# An antibody Fv against a LytTR family regulator

The starting design is an antibody Fv that sits mainly on strands of a LytTR family transcriptional regulator from *Dyella tabacisoli*. All structures and binding changes described here are computed predictions, not experimental observations.

Target sequence: MCSQTPVALDQVDWLETQSNYLALHIGDATFLICQIIKAFETQLDPRQFARVHRRAMVSLYNIQDLKPRINGDAELRLRTGQVVRVSRSY

Starting design: VH: EVQLVESGGSVVQPGRALRLSCAASGITFSDYYMYWVRQAPGKGLEWLGVIDTDGSNTYYADSVKGRFTISRDNSKNTLYLQMNSLRIEDTAVYYCAKDGEDGFPPGFAMDVWGQGTTVTVSS VL: QSVLTQPRSVSGSPGQSVTISCTGTSSDVGLLLYVSWYQQHPGKAPKFMIYDVSNRPSGVPDRFSGSKSGNTASLIISGLQAEDEADYYCSSKARTNTAVFGGGTQLTVL

A model of the two together, with the target as the first chain:
């Protein structure tokens, strides 16, 4: 069953697809919501969030560094230490 | 073909130090997170730590934090484990492993493993 | 205490299906979002069998599959064969950018 989460979006560090849900990550906590990433992207402020992978969006305020890989993609490290793969299409 | 080969395992006395090496071939070594894992005789696998692609960040299990240091030399395609203040309970086979190609996020899958190198800590 | 609990042993006969469970017992492993499975024959290095809960690497037979429900991940081996006799380990992300292994499960093929 889908649940609504009363989460302030400004607290979200990053989010990813998980089966039929989006996982919203806030620090060490994770909240599952019933949304598809393409639709959810239209609800977010593009000055605060960026799509970096077909499976993921990140908070721009929480980016620490970006390390390109020789194969052409990149790895984005958040201030929490979490790493997210950035596809070359994004 | 991707290959990982560990070396440097030996018999040492408690309190001594030892450095293990892991030589990688068949990959662009600098693209991958790398791991150390150990297995004491007759026991299960124990995750020890991970190092990111350029060596700027390392993370350790509590059991070895402060005594073991992971480093890498990308110009030599080599991963290292420096083990200080060795204890009898550090006796194990030590494996290196490579982060997976398709894992999301990176850092949580170990797709290629070495054959292991044996460390025995004994008086 | 391991934060990932596996049964100590399971057994099955050739051709049957067996399931090996991996249960998170601590908030440190959260929702088990990133579970992988490894097979280890005696004296050998572990072999990568499943990643991201259910994805099968190239070269792993399709009789190996993975799933998750709640705080429990499962490795399912259908059409059991003698060479499947081995130890099996789950692994998951833990907090603070680390990972852990389960305690391992010895599979015996009768």
């Amino acid at each position: 069953m889908c649940s609504q989460t009363p989460v302030a979006l400004d607290q979200v560090d990053w989010l990813e697809t998980q089966s039929n849900y989006l996982a919203l990550h806030i620090g060490d906590a994770t909240f599952l919501i019933c949304q598809i990433i393409k639709a959810f992207e239209t609800q977010l402020d593009p000055r605060q969030f960026a799509r970096v992978h077909r499976r993921a969006m990140v908070s721009l305020y929480n980016i620490q560094d970006l390390k390109p890989r020789i194969n052409g993609d990149a790895e984005l490290r958040l201030r929490t230490g979490q790493v997210v793969r950035v596809s070359r299409s994004y | 073909e991707v290959q990982l080969v560990e070396s440097g395992g030996s018999v040492v006395q408690p309190g001594r130090a030892l450095r293990l090496s892991c030589a990688a071939s068949g990959i662009t070594f600098s693209d991958y997170y790398m791991y150390w894992v150990r297995q004491a005789p007759g026991k299960g696998l124990e995750w020890l730590g991970v190092i990111d692609t350029d060596g700027s960040n390392t993370y350790y299990a509590d059991s070895v934090k402060g005594r073991f240091t992971i480093s890498r030399d990308n110009s030599k395609n080599t991963l290292y484990l420096q083990m200080n203040s060795l204890r009898i309970e550090d006796t194990a086979v030590y494996y290196c492993a490579k982060d997976g190609e398709d894992g999301f996020p990176p850092g949580f899958a170990m797709d290629v493993w070495g054959q292991g190198t044996t460390v025995t800590v004994s008086s | 205490q391991s934060v990932l609990t596996q049964p100590r042993s399971v057994s099955g006969s050739p051709g049957q299906s067996v399931t090996i469970s991996c249960t998170g017992t601590s908030s440190d492993v959260g929702l088990l979002l990133y579970v992988s499975w490894y097979q280890q024959h005696p004296g050998k290095a572990p072999k990568f069998m499943i990643y991201d809960v259910s994805n099968r690497p190239s070269g792993v037979p399709d009789r190996f599959s993975g799933s998750k429900s709640g705080n429990t991940a499962s490795l399912i081996i259908s059409g059991l064969q003698a060479e499947d006799e081995a130890d099996y380990y789950c692994s998951s992300k833990a907090r603070t950018n680390t990972a852990v292994f389960g305690g391992g499960t010895q599979l015996t093929v009768l």

The prefixes H: and L: mark heavy- and light-chain residues, and unprefixed residues belong to the target. Numbering is sequential along each chain and follows no antibody scheme.

In CDR-H3, H:Phe104 nestles among Trp14, His53, Arg55, Ala56, Val84 and Arg85, while H:Pro106 rests on Glu75, Val83 and Arg85. CDR-H2 meets Lys67 through salt bridges from H:Asp52 and H:Asp54. CDR-H1 reaches Arg69 and Ile70, and CDR-L1 covers Glu16, Gln18, Thr30 and Leu32. This design is the first reference, meaning the best so far, on which each new design is built.

## The rim, from Gln18 to Arg77

H:p.Tyr32Phe/L:p.Leu33Arg ranks worse than the reference. H:Tyr32 only grazes Arg69, whereas L:Leu33 lies against Gln18. The mutations remove a hydroxyl and put a flexible cation in place of a hydrophobic contact. Lost packing could be the cause, but the design has no reliable pose to confirm it.

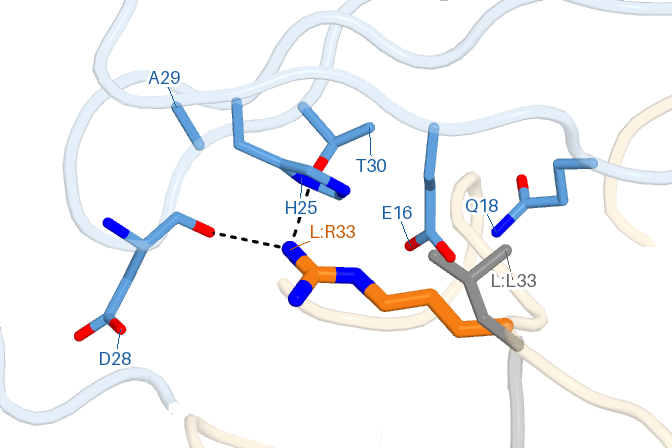
L:p.Leu33Arg is shown with the old side chain in gray, the new one in orange and target residues, including Glu16, Gln18 and His25, in blue. Here and below, any dashes link polar atoms that lie close in one sampled model; some don't hold up in repeat predictions, and the text doesn't count them.

Predicted affinity is lower with H:p.Pro105Val/L:p.Asp52Val. Both original contacts are faint, H:Pro105 with Gln82 and Val83, and L:Asp52 with Arg55. The new contacts are uncertain, though removing proline may loosen CDR-H3, and removing aspartate may weaken an attraction to the arginine.

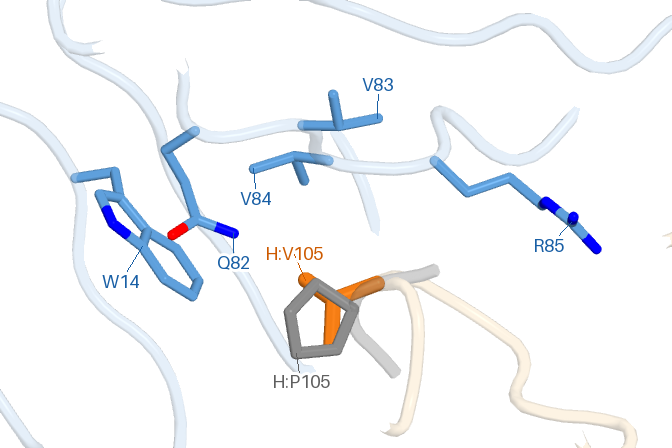
H:p.Pro105Val appears with Trp14 and the stretch from Gln82 to Arg85.

H:p.Asn57Thr/L:p.Asn97Phe is far less likely to bind, by the model. H:Asn57 leans on Arg77 and hydrogen-bonds to it, while L:Asn97 skims Thr80, Gly81 and Gln82. Threonine may be too short to keep the bond, and phenylalanine offers no polar partner, but without a dependable pose these remain guesses. The starting design is still the reference.

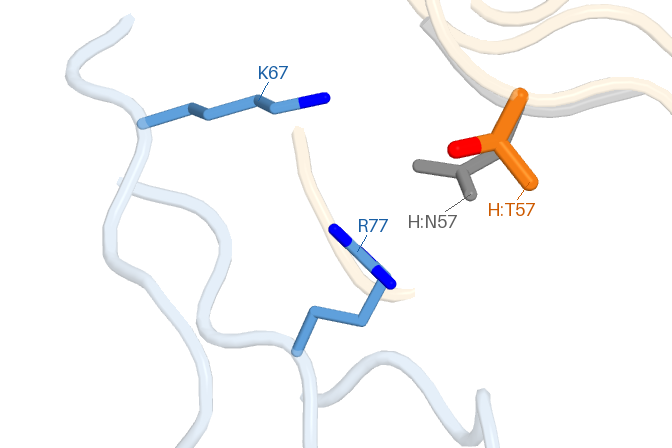
H:p.Asn57Thr is laid onto the reference pose beside Lys67 and Arg77.

## Around Glu75 and Val83

H:p.Tyr33Trp/H:p.Glu101Trp/L:p.Asn97His ranks better and becomes the reference. H:Trp33 keeps the tyrosine's packing against Glu75 and Val83 and adds a hydrogen bond to Glu75. H:Trp101 makes a backbone hydrogen bond to Arg85, which the glutamate hardly reaches. L:His97 turns a marginal contact into packing against Gln82 and Val83, with hydrogen bonds to Gln82 and the Val83 backbone.

Elsewhere, H:Tyr59 gains a hydrogen bond to the Gly81 backbone and L:Thr96 one to Asp28, while H:Phe104 loses Val84. Rings that both pack and hydrogen-bond seem to suit this partly polar surface, although no single mutation can take the credit.

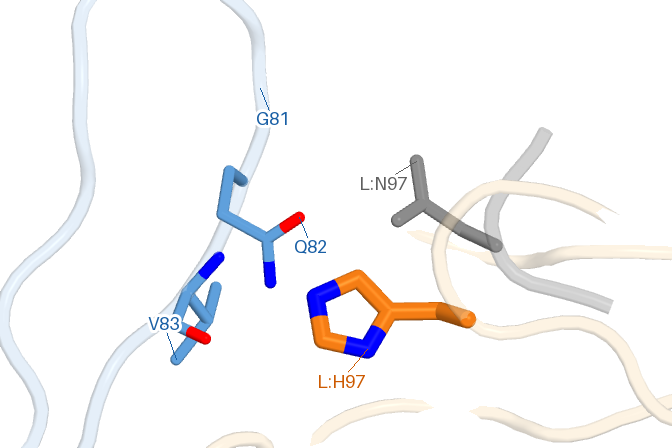
L:p.Asn97His is shown with Gly81, Gln82 and Val83, the old binder laid onto the new pose.

H:p.Thr53Arg/L:p.Lys93Arg is predicted to be advantageous, and both mutations are carried forward. Where H:Thr53 only brushes Lys67 and Glu75, H:Arg53 forms a salt bridge with Glu75, packs against it and Arg69, and hydrogen-bonds to the backbones of Lys67 and Pro68. L:Lys93 has no lasting contact, but L:Arg93 bonds to Thr30 and the Asp28 backbone. Arginine's reach and multiple donors plausibly outweigh the contacts that H:Thr28 loses with Ile70 and H:Asp31 with Arg69.

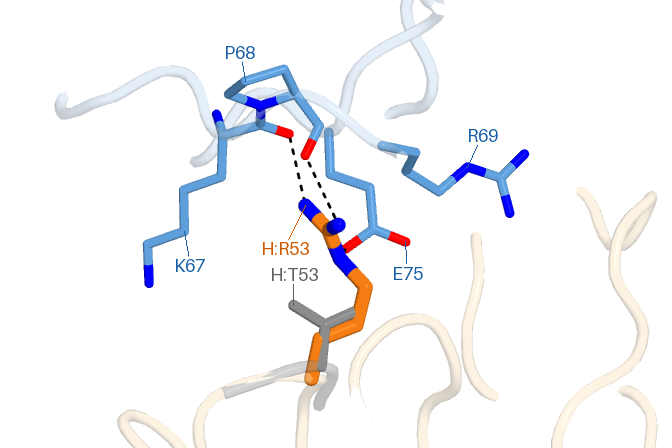
H:p.Thr53Arg is drawn among Lys67, Pro68, Arg69 and Glu75.

With H:p.Asp31Trp/H:p.Trp33Arg/H:p.Asn57Asp, predicted affinity is much lower. H:Trp31 touches Ile70, as the aspartate does. H:Arg33 keeps Val83 and forms a salt bridge with Glu75, and H:Asp57 trades a hydrogen bond and packing for a salt bridge with Arg77. However, H:Arg53 loses its packing and its bond to the Lys67 backbone. The two arginines may compete around Glu75, offsetting the new charge pairs.

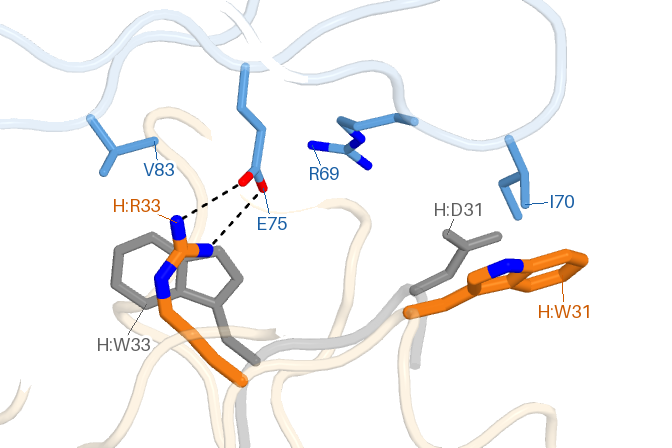
H:p.Asp31Trp/H:p.Trp33Arg is shown with Arg69, Ile70, Glu75 and Val83.

H:p.Asp52Glu/H:p.Pro106Lys ranks far worse. In this reference H:Asp52 is only loosely against Lys67, while H:Pro106 fits against Glu75, Val83 and Arg85. The model cannot place the design with confidence. A long cation near Arg85 may replace the compact ring poorly, though the longer acid could also contribute.

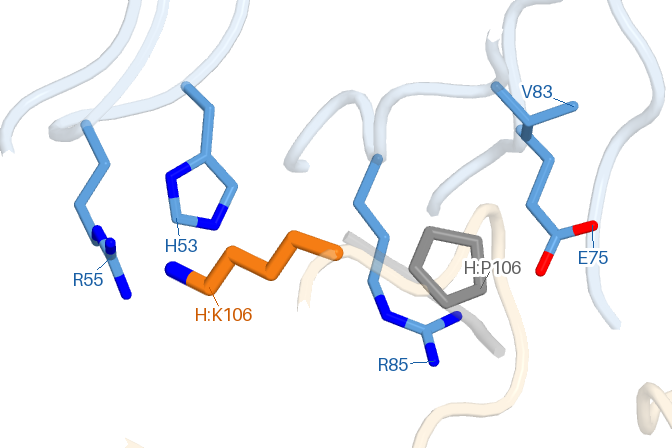
H:p.Pro106Lys is superimposed on the reference pose near Glu75, Val83 and Arg85.

## The Gly81–Arg85 strand and the light-chain flank

H:p.Tyr59Asn/H:p.Gly103Arg is predicted to be very damaging. The shorter H:Asn59 loses the tyrosine's hydrogen bond to the Gly81 backbone. H:Arg103 gives up the glycine's backbone bond to Arg85 and scarcely meets that residue, perhaps through charge repulsion. Bonds from H:Trp101 to Arg69 and from L:Thr96 to Asp28 also disappear.

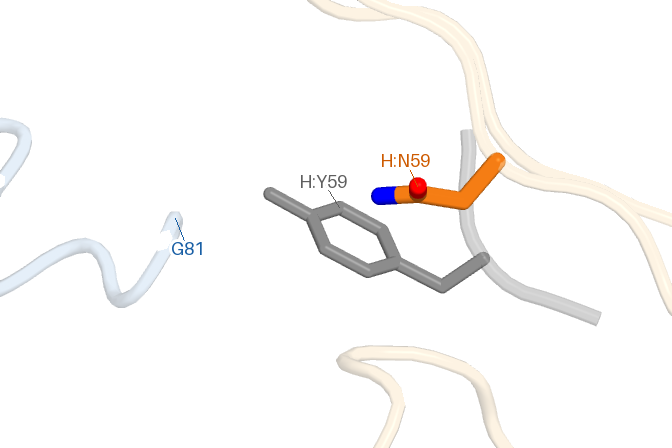
H:p.Tyr59Asn appears beside Gly81.

By the model, H:p.Asp54Tyr/L:p.Leu33Ser is much less likely to bind. Tyrosine cannot reproduce the salt bridge from H:Asp54 to Lys67, and serine offers Gln18 less surface than L:Leu33 does. Either loss could matter, and no trustworthy pose shows what replaces them.

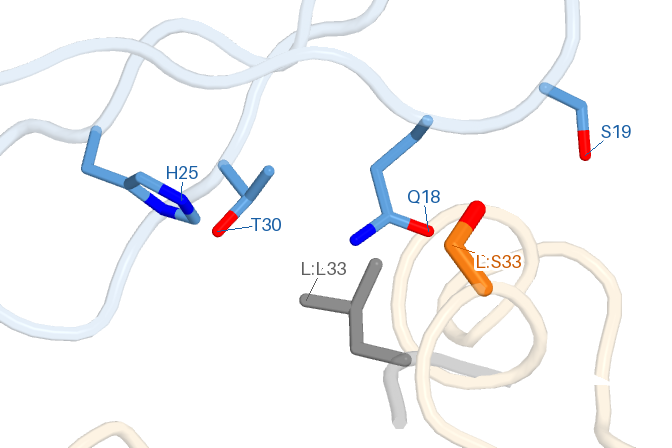
L:p.Leu33Ser is overlaid on the reference pose with Gln18, Ser19, His25 and Thr30.

The design H:p.Gly100Glu/L:p.Tyr34Ser/L:p.Arg93Phe ranks far worse. H:Gly100 has little contact with Arg85, but L:Tyr34 packs against and hydrogen-bonds to Glu16, and L:Arg93 bonds to Asp28 and Thr30. The new pose is unresolved. Serine probably falls short of Glu16, and the phenylalanine side chain lacks arginine's donors.

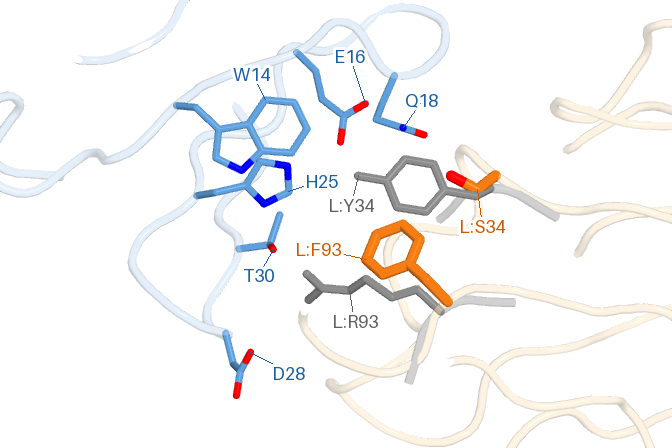
L:p.Tyr34Ser/L:p.Arg93Phe is placed on the reference pose near Glu16, Asp28 and Thr30.

Predicted affinity is far lower for H:p.Trp33Tyr/H:p.Pro106Asn. Both replaced residues cover Glu75 and Val83, and no convincing pose emerges for their successors. The starting design accommodates H:Tyr33, which casts suspicion on losing the proline, but the tryptophan's hydrogen bond to Glu75 may matter too.

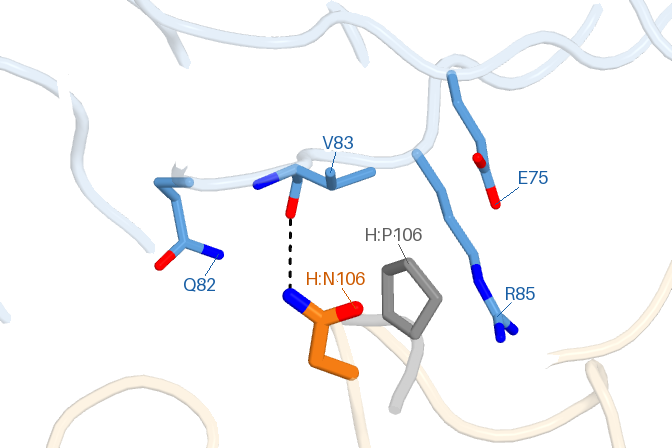
H:p.Pro106Asn is drawn with Glu75, Gln82, Val83 and Arg85.

H:p.Gly100Asn/H:p.Gly103Ser is more likely to bind, by the model, and becomes the reference. H:Asn100 makes no steady contact where glycine grazes Arg85, and H:Ser103 keeps the backbone bond to Arg85. Nearby, H:Trp101 gains packing against Ile70. The mutated residues' own contacts do not explain the gain, though replacing two flexible glycines may steady the loop.

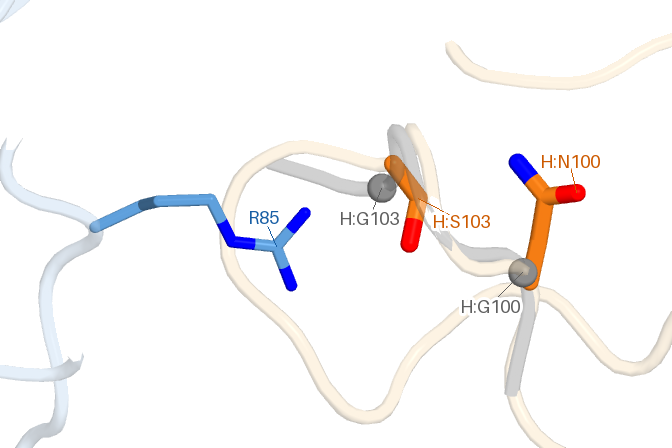
H:p.Gly100Asn/H:p.Gly103Ser is shown next to Arg85.

## Contacts at Glu75, Glu16 and Leu32

H:p.Asn57Asp/H:p.Pro106Ser ranks worse. H:Asp57 replaces packing against Arg77 with a salt bridge, and H:Ser106 exchanges the proline's Val83 contact for a hydrogen bond to Glu75. CDR-H1 regains contacts with Arg69 and Ile70, while H:Trp101 loses its Arg69 bond and Ile70 packing. The new polar pairs apparently fail to repay the lost fit.

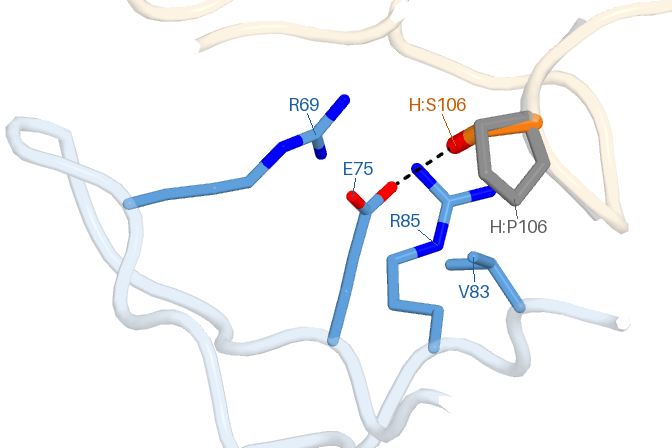
H:p.Pro106Ser appears with Arg69, Glu75, Val83 and Arg85.

H:p.Arg53Gln/L:p.Tyr34Phe is predicted to be strongly damaging. H:Gln53 offers just a hydrogen bond to Glu75 in place of arginine's salt bridge, backbone bonds and packing. L:Phe34 still lies against Glu16 but has no hydroxyl to bond with it. H:Trp33 also loses packing against Glu75, and H:Trp101 against Ile70, so the cost may extend to neighbouring residues.

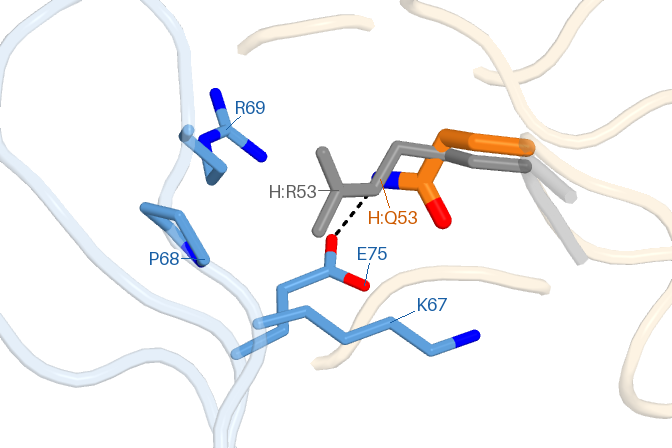
H:p.Arg53Gln is shown among Lys67, Pro68, Arg69 and Glu75.

L:p.Leu31Gly/L:p.Arg93Lys has lower predicted affinity, leaving the reference unchanged. L:Leu31 rests on Leu32, while L:Arg93 by now only skims Gly27, Asp28 and Thr30. Neither replacement holds a contact, and H:Trp101 loses its backbone bonds and Ile70 packing. The missing leucine contact is a plausible cause, though it is not isolated.

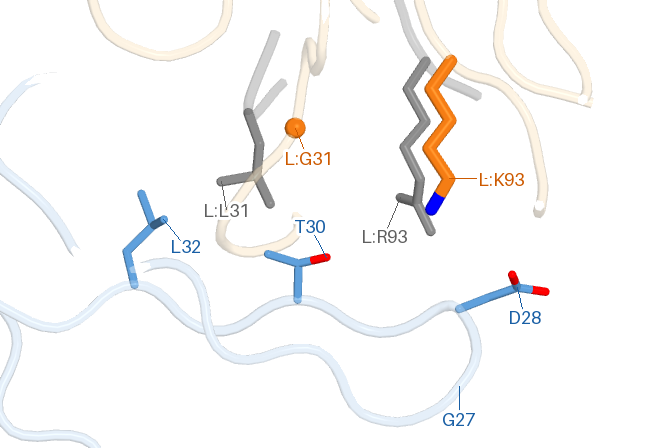
L:p.Leu31Gly/L:p.Arg93Lys is drawn with Gly27, Asp28, Thr30 and Leu32.

## The whole interface

The best design combines H:p.Tyr33Trp/H:p.Thr53Arg/H:p.Gly100Asn/H:p.Glu101Trp/H:p.Gly103Ser with L:p.Lys93Arg/L:p.Asn97His. It ranks far better than the start, and its interface is predicted with confidence.

Final design: VH: EVQLVESGGSVVQPGRALRLSCAASGITFSDYWMYWVRQAPGKGLEWLGVIDRDGSNTYYADSVKGRFTISRDNSKNTLYLQMNSLRIEDTAVYYCAKDNWDSFPPGFAMDVWGQGTTVTVSS VL: QSVLTQPRSVSGSPGQSVTISCTGTSSDVGLLLYVSWYQQHPGKAPKFMIYDVSNRPSGVPDRFSGSKSGNTASLIISGLQAEDEADYYCSSRARTHTAVFGGGTQLTVL

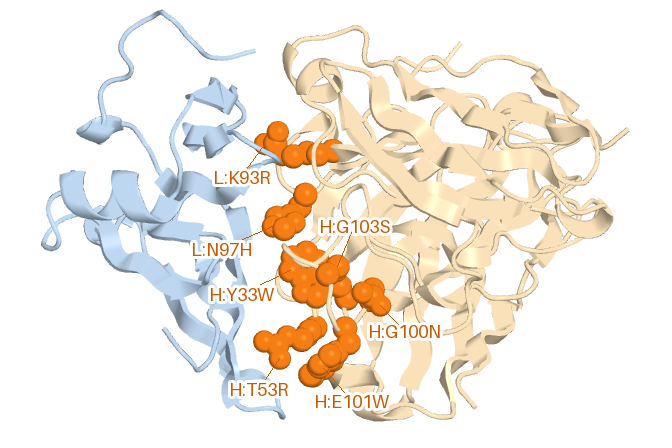
The final complex is shown with the target in pale blue, the binder in pale orange and side chains that differ from the start as orange spheres.

Because every design changes several residues, preferences at single positions are inferences. Around Glu75, Gln82 and Val83, the predictions favor side chains that both pack and make polar bonds: tryptophan at H:33, arginine at H:53 and histidine at L:97. In CDR-H3 they favor tryptophan at H:101 against Arg69, Ile70 and Asn71, small neutral residues at H:100 and H:103, and proline at H:106. The aromatic H:Phe104 makes broad contact, though no alternative is tested.

Around this core, the favored design keeps acids at H:52 and H:54 for Lys67 and at L:52 for Arg55. It also keeps asparagine at H:57, hydrogen-bonding tyrosines at H:59 and L:34, and leucines for packing at L:31 and L:33. The predictions disfavor designs that replace H:Pro106, add a cation near Arg85, bring a second arginine to Glu75 or shrink the CDR-L1 contact residues. They give no reason to accept a new salt bridge at the expense of existing packing and backbone hydrogen bonds.